Engineer: The surface our nanobody covers is mostly helical, with exposed hydrophobic side chains among charged and polar ones. It belongs to a predicted transcriptional regulator from the FCB group.

Target: MKLSPTEEELMNHLWKLKKAFMKDLLEEYSDPKPAATTISTLLKRMQDKEFVAYTSKGKSREYYPLVSKENYFSKHMKGLIKNFFNDSPAQFASFFTKKAEFTEAELEELREIIDGKLNKKK

Starting nanobody: QLQLVESGGGLVQAGGSMRLSCAASGSIINYLMGWHRQAPGKQRELVAAIDDDGTLYDDSVKGRFTISRDNTKNTVYLQMNSLKVEDTAVYYCARVEFYPFGYNLYWGQGTQVTVSS

The two are predicted to dock like this:
């Protein structure tokens, strides 16, 4: 399941706030703000997709994310690697690091991150 | 809705050349574009990719294929030289649209390339 671009924008506000009422989410948008009914519709879709839930606090709903930003990003980047880059993290990394012209120190930092993840799998 | 229309496929003898085109119904600027191919009984695989800043080639086509683009025509090309029978496949154009935490991947309908010995 994926968020649409408009759902992702709302979801990013919720990830920032961690818990939010409708009014808190609306305040995160710059002018012109979306209508409250638009946000309600998006929250309903995101709830149906199991990205958000709420607790009842009096007459209001306090929304919170069910999926972390990090897990969402990781899952979708794995999908991109699988579907576009031949299921090859090396092709993905080669394409994007080529443009960045990483320094030797930055490459060593990346190596240490990779080594750490390999040790955790043990 | 974005449309990607491939053209330029057909029959060619081994050692020959062919140029594929992918016409997009919208801008290709700021998008990752690619050519993929699917041979009979195999998975679809990336052949070449291009964005505003660079290109990527699968090792099997390096030195033989060249991806390029014309931003004013919203068109991506694949120049294929020194064709081999192993290059026989349906070739698909792809566009990746990134947003902050996810992406959309769009495919064309494909164009058949057949390389005969």
């Amino acid at each position: 399941m994926k968020l649409s671009p408009t759902e992702e924008e709302l979801m990013n506000h919720l990830w920032k706030l961690k818990k939010a009422f409708m009014k808190d989410l609306l305040e995160e948008y710059s002018d012109p703000k979306p209508a409250a009914t638009t946000i309600s519709t998006l929250l309903k879709r995101m709830q149906d997709k199991e990205f958000v839930a709420y607790t009842s606090k009096g007459k209001s709903r306090e929304y919170y994310p069910l999926v972390s930003k990090e897990n969402y990003f990781s899952k979708h980047m794995k999908g991109l690697i699988k579907n576009f880059f031949n299921d090859s993290p090396a092709q993905f990394a080669s394409f994007f690091t080529k443009k960045a012209e990483f320094t030797e120190a930055e490459l060593e930092e990346l190596r240490e991150i990779i080594d750490g993840k390999l040790n955790k799998k043990k | 809705q974005l449309q990607l229309v491939e053209s330029g496929g057909g029959l060619v003898q081994a050692g020959g050349s062919m140029r594929l085109s992918c016409a997009a119904s919208g801008s290709i600027i700021n998008y990752l574009m690619g050519w993929h191919r699917q041979a009979p009984g195999k998975q679809r695989e990336l052949v070449a990719a291009i964005d505003d800043d660079g290109t990527l080639y699968d090792d099997s086509v390096k030195g033989r294929f060249t991806i390029s683009r014309d931003n004013t025509k919203n068109t991506v090309y694949l120049q294929m030289n020194s064709l081999k029978v192993e290059d026989t496949a349906v070739y698909y154009c792809a566009r990746v649209e990134f947003y902050p935490f996810g992406y959309n991947l769009y495919w064309g309908q494909g164009t058949q390339v057949t390389v005969s010995s």

How should I read the comparisons?

Analyst: All structures and binding effects here come from computation, not experiment. Each variant is built on the best design so far, the incumbent, and compared with it. Numbering is sequential along each chain, with no antibody scheme.

Engineer: What does G102I in CDR3 do?

Analyst: Predicted affinity decreases sharply. The glycine's backbone hydrogen-bonds to target E8, whereas the isoleucine variant cannot be placed reliably. A branched side chain may not fit here.

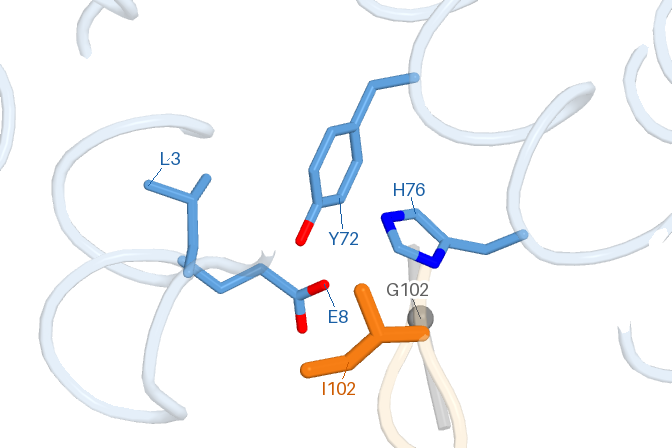
G102I, with the old side chain gray, the new one orange, and target L3, E8, Y72 and H76 blue. These views use one predicted model apiece and draw its polar contacts as dashes; a bond that most other predictions lack is treated as absent in the text.

Engineer: And F98V, in the same loop?

Analyst: It is predicted to diminish binding greatly. The phenylalanine rests against target L80 and F96. Valine yields no dependable complex, perhaps because it is too short to cover that hydrophobic patch.

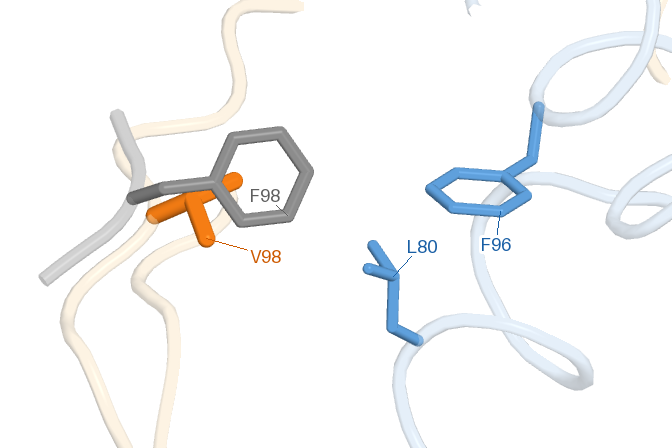
F98V beside target L80 and F96.

Engineer: What about Y99L?

Analyst: Predicted affinity hardly moves, so tyrosine stays. Leucine still meets target P5 and E8 but lacks tyrosine's hydrogen bond to the target's L3 backbone, suggesting that bond is dispensable.

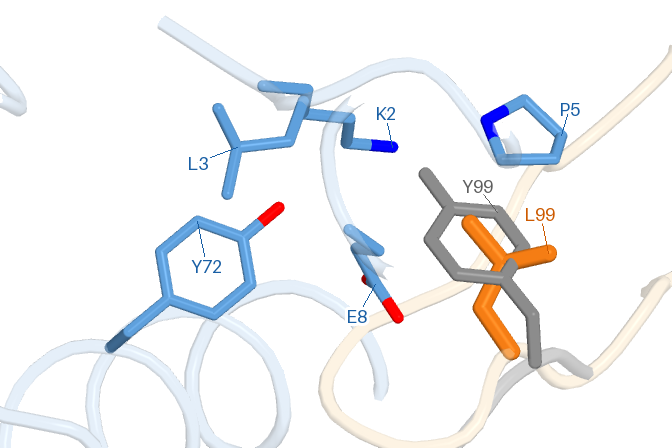
Y99L with target L3, P5 and E8.

Engineer: How does F101H fare?

Analyst: Predicted affinity decreases. Phenylalanine lies among target E8, N12, W15, K69, Y72 and F73, and histidine leaves the binding mode uncertain. A smaller, more polar ring probably suits this aromatic site less well.

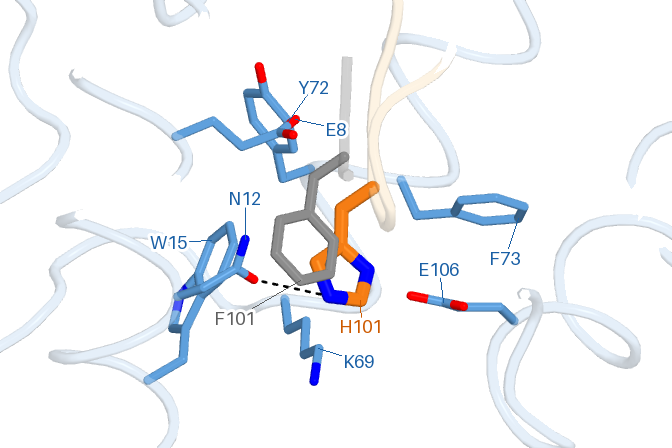
F101H among target N12, W15, K69, Y72 and F73.

Engineer: What happens with Y103F?

Analyst: Predicted binding is about level, and the incumbent stands. Either ring contacts target H76, G79 and L80. Removing the hydroxyl loses hydrogen bonds to the G79 and L80 backbone, so the ring seems to matter more.

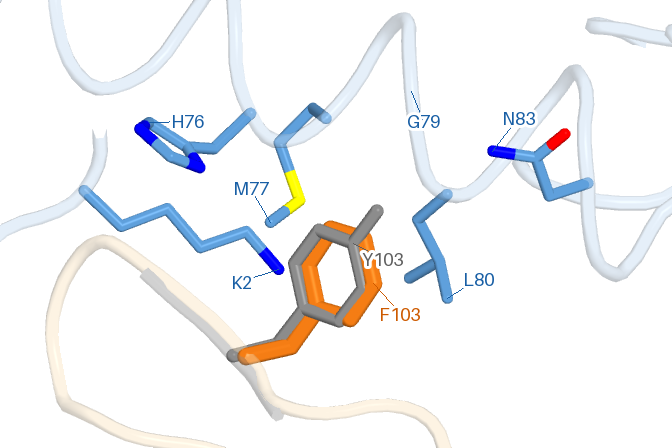
Y103F against target H76, G79 and L80.

Engineer: And P100L?

Analyst: This substitution is predicted to boost binding, and it is carried forward. Proline only grazes target E8 and F73. Leucine touches target N12 and forms a backbone hydrogen bond to E8, plausibly through the amide hydrogen that proline lacks. Binder T55 meanwhile loses its backbone bond to target K98.

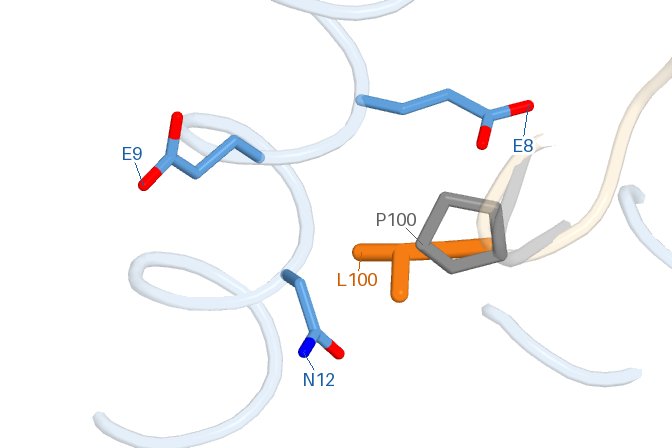
P100L near target E8, E9 and N12.

Engineer: What does L56Y do in CDR2?

Analyst: It leaves predicted affinity much the same and is not kept. Leucine contacts target F85 and F95, while tyrosine retains only F95.

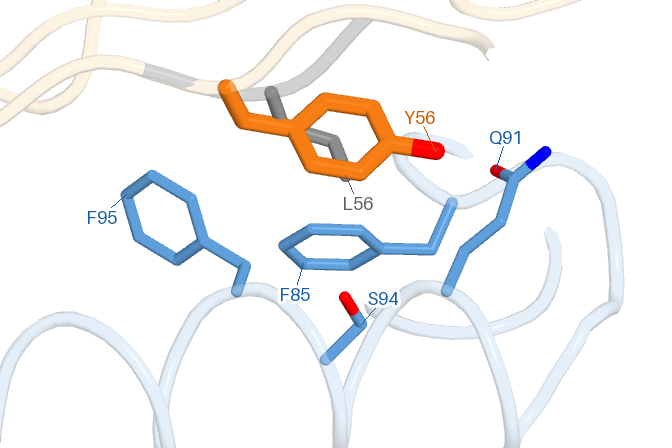
L56Y with target F85, Q91, S94 and F95.

Engineer: Back in CDR3, what about Y99K?

Analyst: Predicted affinity decreases steeply. Tyrosine lies against target P5 and E8, but lysine gives no trustworthy arrangement. Since leucine is tolerated, the site appears to prefer hydrophobic packing to a positive charge, despite the nearby glutamate.

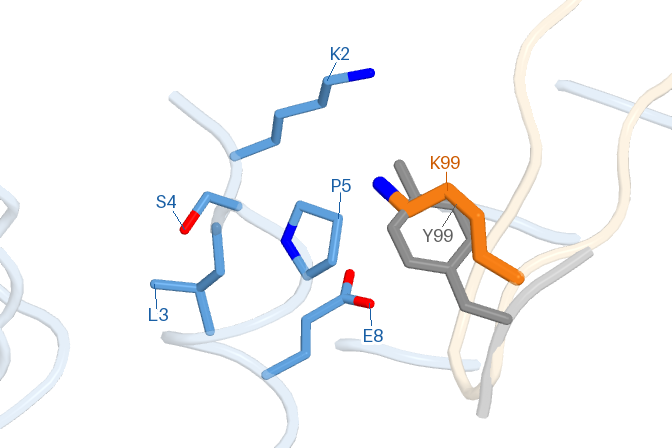
Y99K beside target K2, P5 and E8.

Engineer: And N104R?

Analyst: There is no appreciable predicted change, so asparagine remains. Its hydrogen bond to target K2 gives way to a glancing contact from arginine, apparently at little cost.

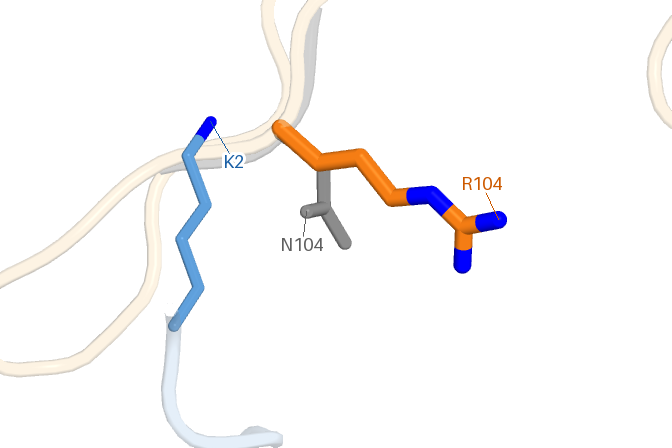
N104R next to target K2.

Engineer: How does the pair A49F/L100R do?

Analyst: Together they are predicted to diminish binding. In CDR2, phenylalanine extends alanine's contact with target F84 to F85 and F95. Arginine keeps the backbone bond to target E8 but loses N12. Elsewhere, polar contacts form with target K98 and K99, while binder D51, F98 and F101 each lose some packing. Neither substitution can be blamed alone.

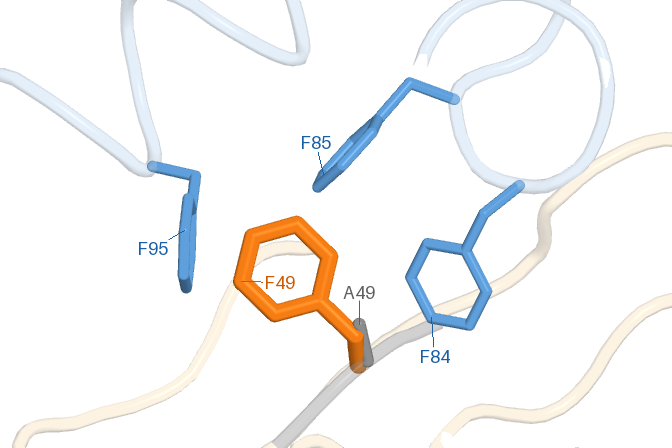
A49F facing target F84, F85 and F95.

Engineer: What about Y103R?

Analyst: A large decrease in affinity is predicted, with no reliable placement of the nanobody. Tyrosine and phenylalanine both lay a ring across target H76, G79 and L80, which flexible, charged arginine presumably cannot mimic.

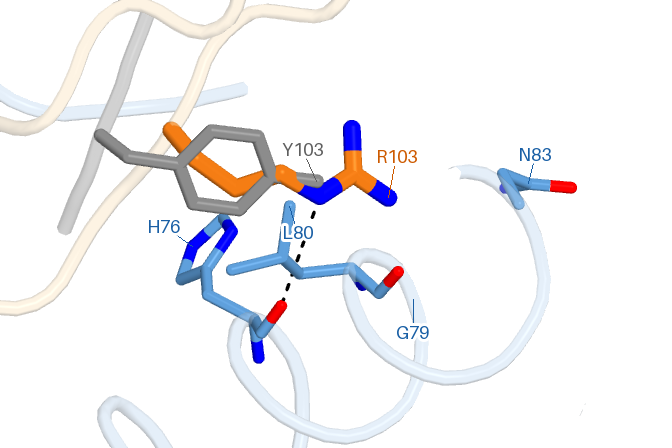
Y103R with target H76, G79, L80 and N83.

Engineer: And D53E/L56F in CDR2?

Analyst: Predicted affinity increases, and both join the incumbent. Phenylalanine keeps leucine's contact with target F95 and trades F85 for Q91 and S94. Binder position 53 goes from brushing target K99 to sitting near target E101, a like charge. The ring looks the likelier contributor, but no variant isolates it, and these contacts do not explain why tyrosine brings no gain.

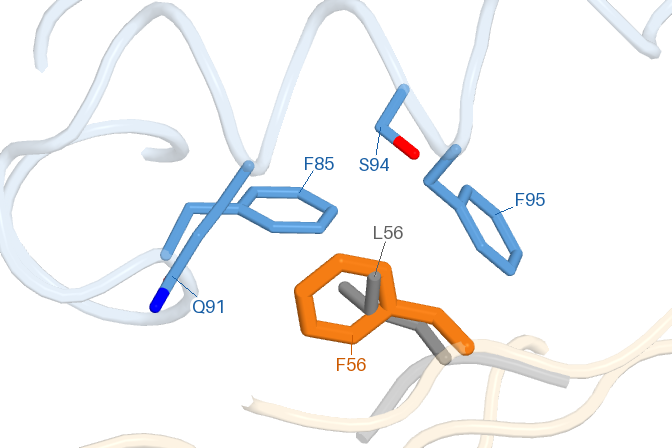
L56F among target F85, Q91, S94 and F95.

Engineer: What does G34A do in CDR1?

Analyst: It is predicted to diminish binding. Alanine presses on target F84, which glycine scarcely reaches, but binder A49 and A94 lose that ring, and binder D58 loses its hydrogen bond to target Q91. Even a methyl group may crowd the space F84 occupies.

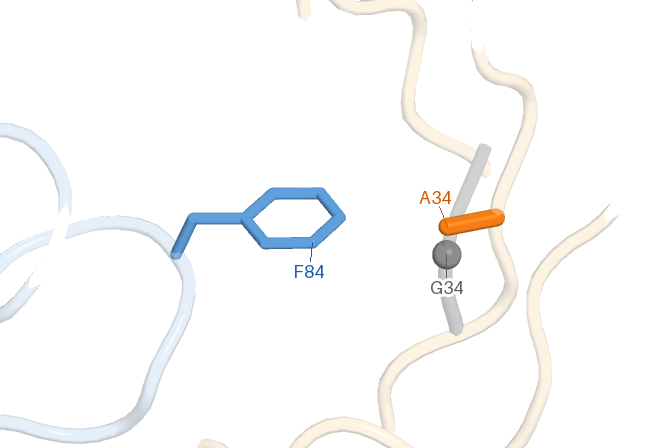
G34A beside target F84.

Engineer: How about F98L/G102H?

Analyst: Predicted affinity decreases greatly. Leucine keeps target F96 but lets go of L80. Histidine gains packing against target K2, E8, Y72 and H76 and hydrogen-bonds to E8, yet the backbone bonds from binder positions 100, 101 and 102 to E8 all disappear. The loop may be displaced, though either substitution could be responsible.

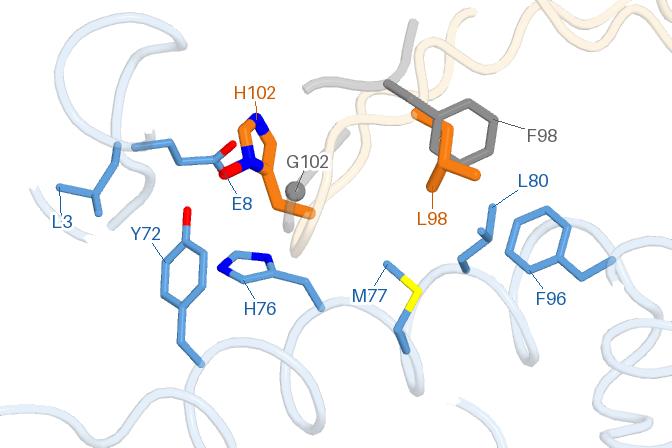
F98L/G102H with target E8, Y72, H76, L80 and F96.

Engineer: And T55S/F101Y?

Analyst: Modelled binding holds roughly steady, and neither is adopted. Tyrosine preserves phenylalanine's contacts, reaches target E106 and hydrogen-bonds to target N12. Serine loses the backbone bond that threonine makes to target K98 in this incumbent. The effects may be small or may cancel.

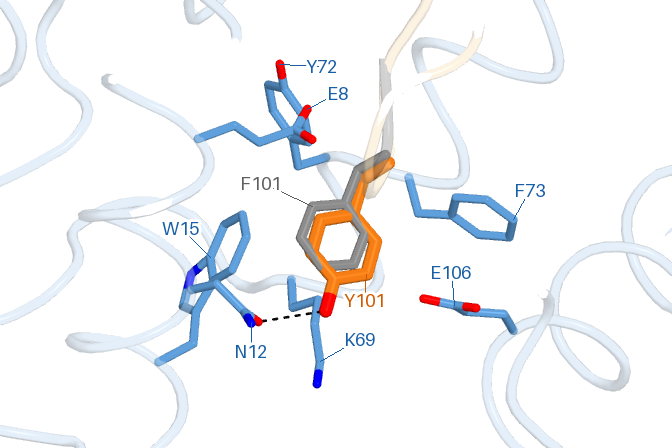
F101Y among target N12, W15, Y72, F73 and E106.

Engineer: What happens with G102S?

Analyst: Serine is predicted to boost binding, making this variant the incumbent. It keeps glycine's backbone bond to target E8, adds hydrogen bonds to E8 and Y72, and nestles against K2, Y72 and H76. It seems small enough to supply a hydroxyl without disturbing the loop.

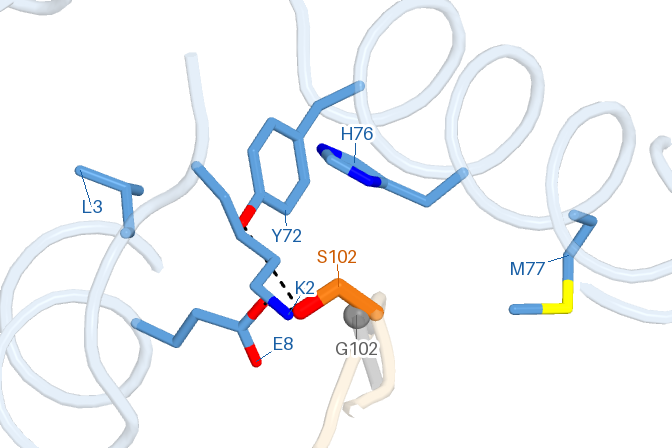
G102S with target K2, E8, Y72 and H76.

Engineer: And V96M, near the base of CDR3?

Analyst: Predicted affinity decreases. Both side chains contact target L80 and F84. With methionine, binder L100 and Y103 gain contacts, but binder A49 loses target F84 and binder D51 loses target F95. The longer chain may unsettle neighbouring packing.

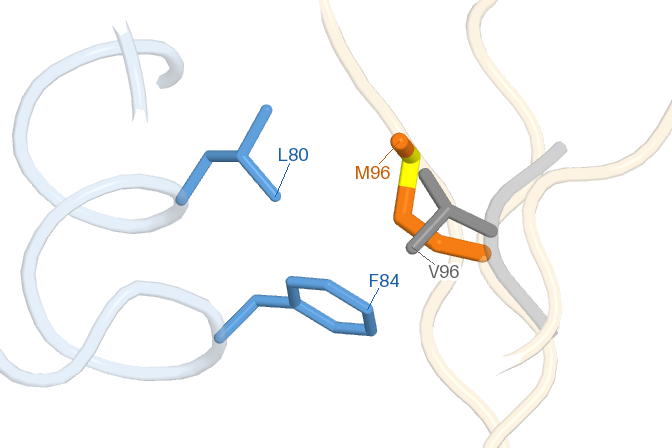
V96M against target L80 and F84.

Engineer: What about S102W?

Analyst: It is predicted to diminish binding severely. Serine hydrogen-bonds to target E8 and Y72, whereas tryptophan produces no convincing complex. As with isoleucine, lack of room is the likely reason.

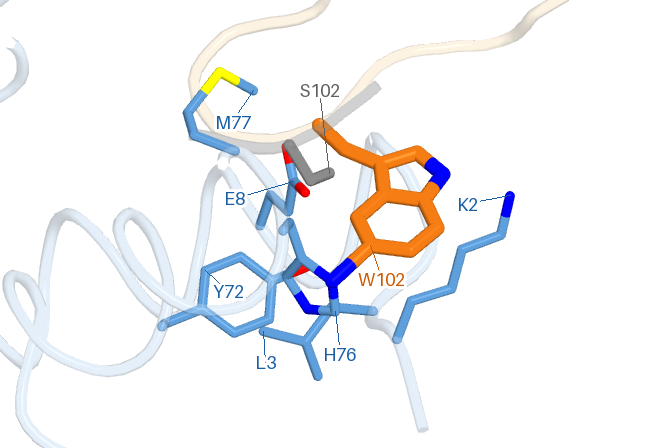
S102W near target E8, Y72 and H76.

Engineer: How does L100H fare?

Analyst: Predicted affinity decreases sharply, so leucine stays. Histidine retains the backbone bond to target E8 and adds packing and a hydrogen bond with target E106. The contacts do not explain this result.

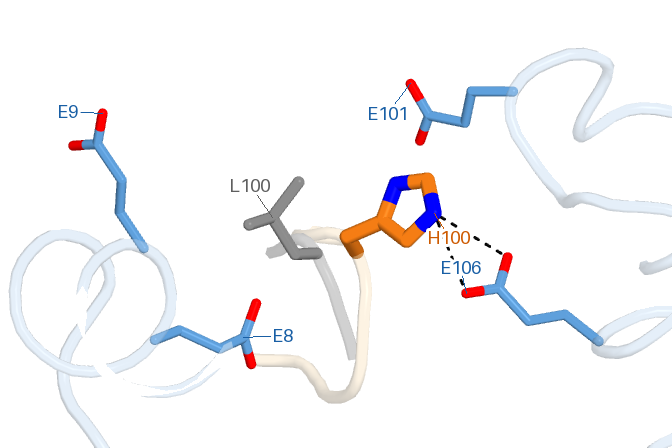
L100H with target E8, E9, E101 and E106.

Engineer: Which design is best overall?

Analyst: The one carrying D53E/L56F/P100L/G102S. Its predicted binding is far better than the starting nanobody's, and its interface is modelled with confidence.

Its sequence: QLQLVESGGGLVQAGGSMRLSCAASGSIINYLMGWHRQAPGKQRELVAAIDDEGTFYDDSVKGRFTISRDNTKNTVYLQMNSLKVEDTAVYYCARVEFYLFSYNLYWGQGTQVTVSS

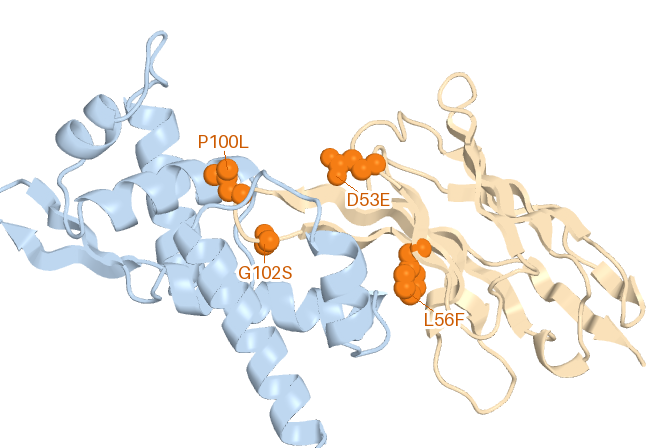
The whole final complex, with the target pale blue, the binder pale orange and side chains that differ from the start as orange spheres.

Engineer: So what does this target want from a binder?

Analyst: The predictions favor covering two neighbouring areas. One is the hydrophobic patch of target L80, F84, F85, F95 and F96. Binder L32, H36, L46, A49, A94 and V96 surround F84, and added bulk at 34 or 96 is disfavored. Binder position 98 does best with phenylalanine, and F56 is favored in combination with E53.

The other centres on target E8, which the backbone of binder residues 100 to 102 holds through hydrogen bonds. Here the predictions favor a hydrophobic side chain at 99, leucine at 100, phenylalanine or perhaps tyrosine at 101, a small polar serine at 102, and tyrosine or phenylalanine at 103. They argue against positive charge at 99 or 103, histidine at 100 or 101, bulk at 102, and new contacts that come at the expense of the grip on target E8 or the packing around target F84.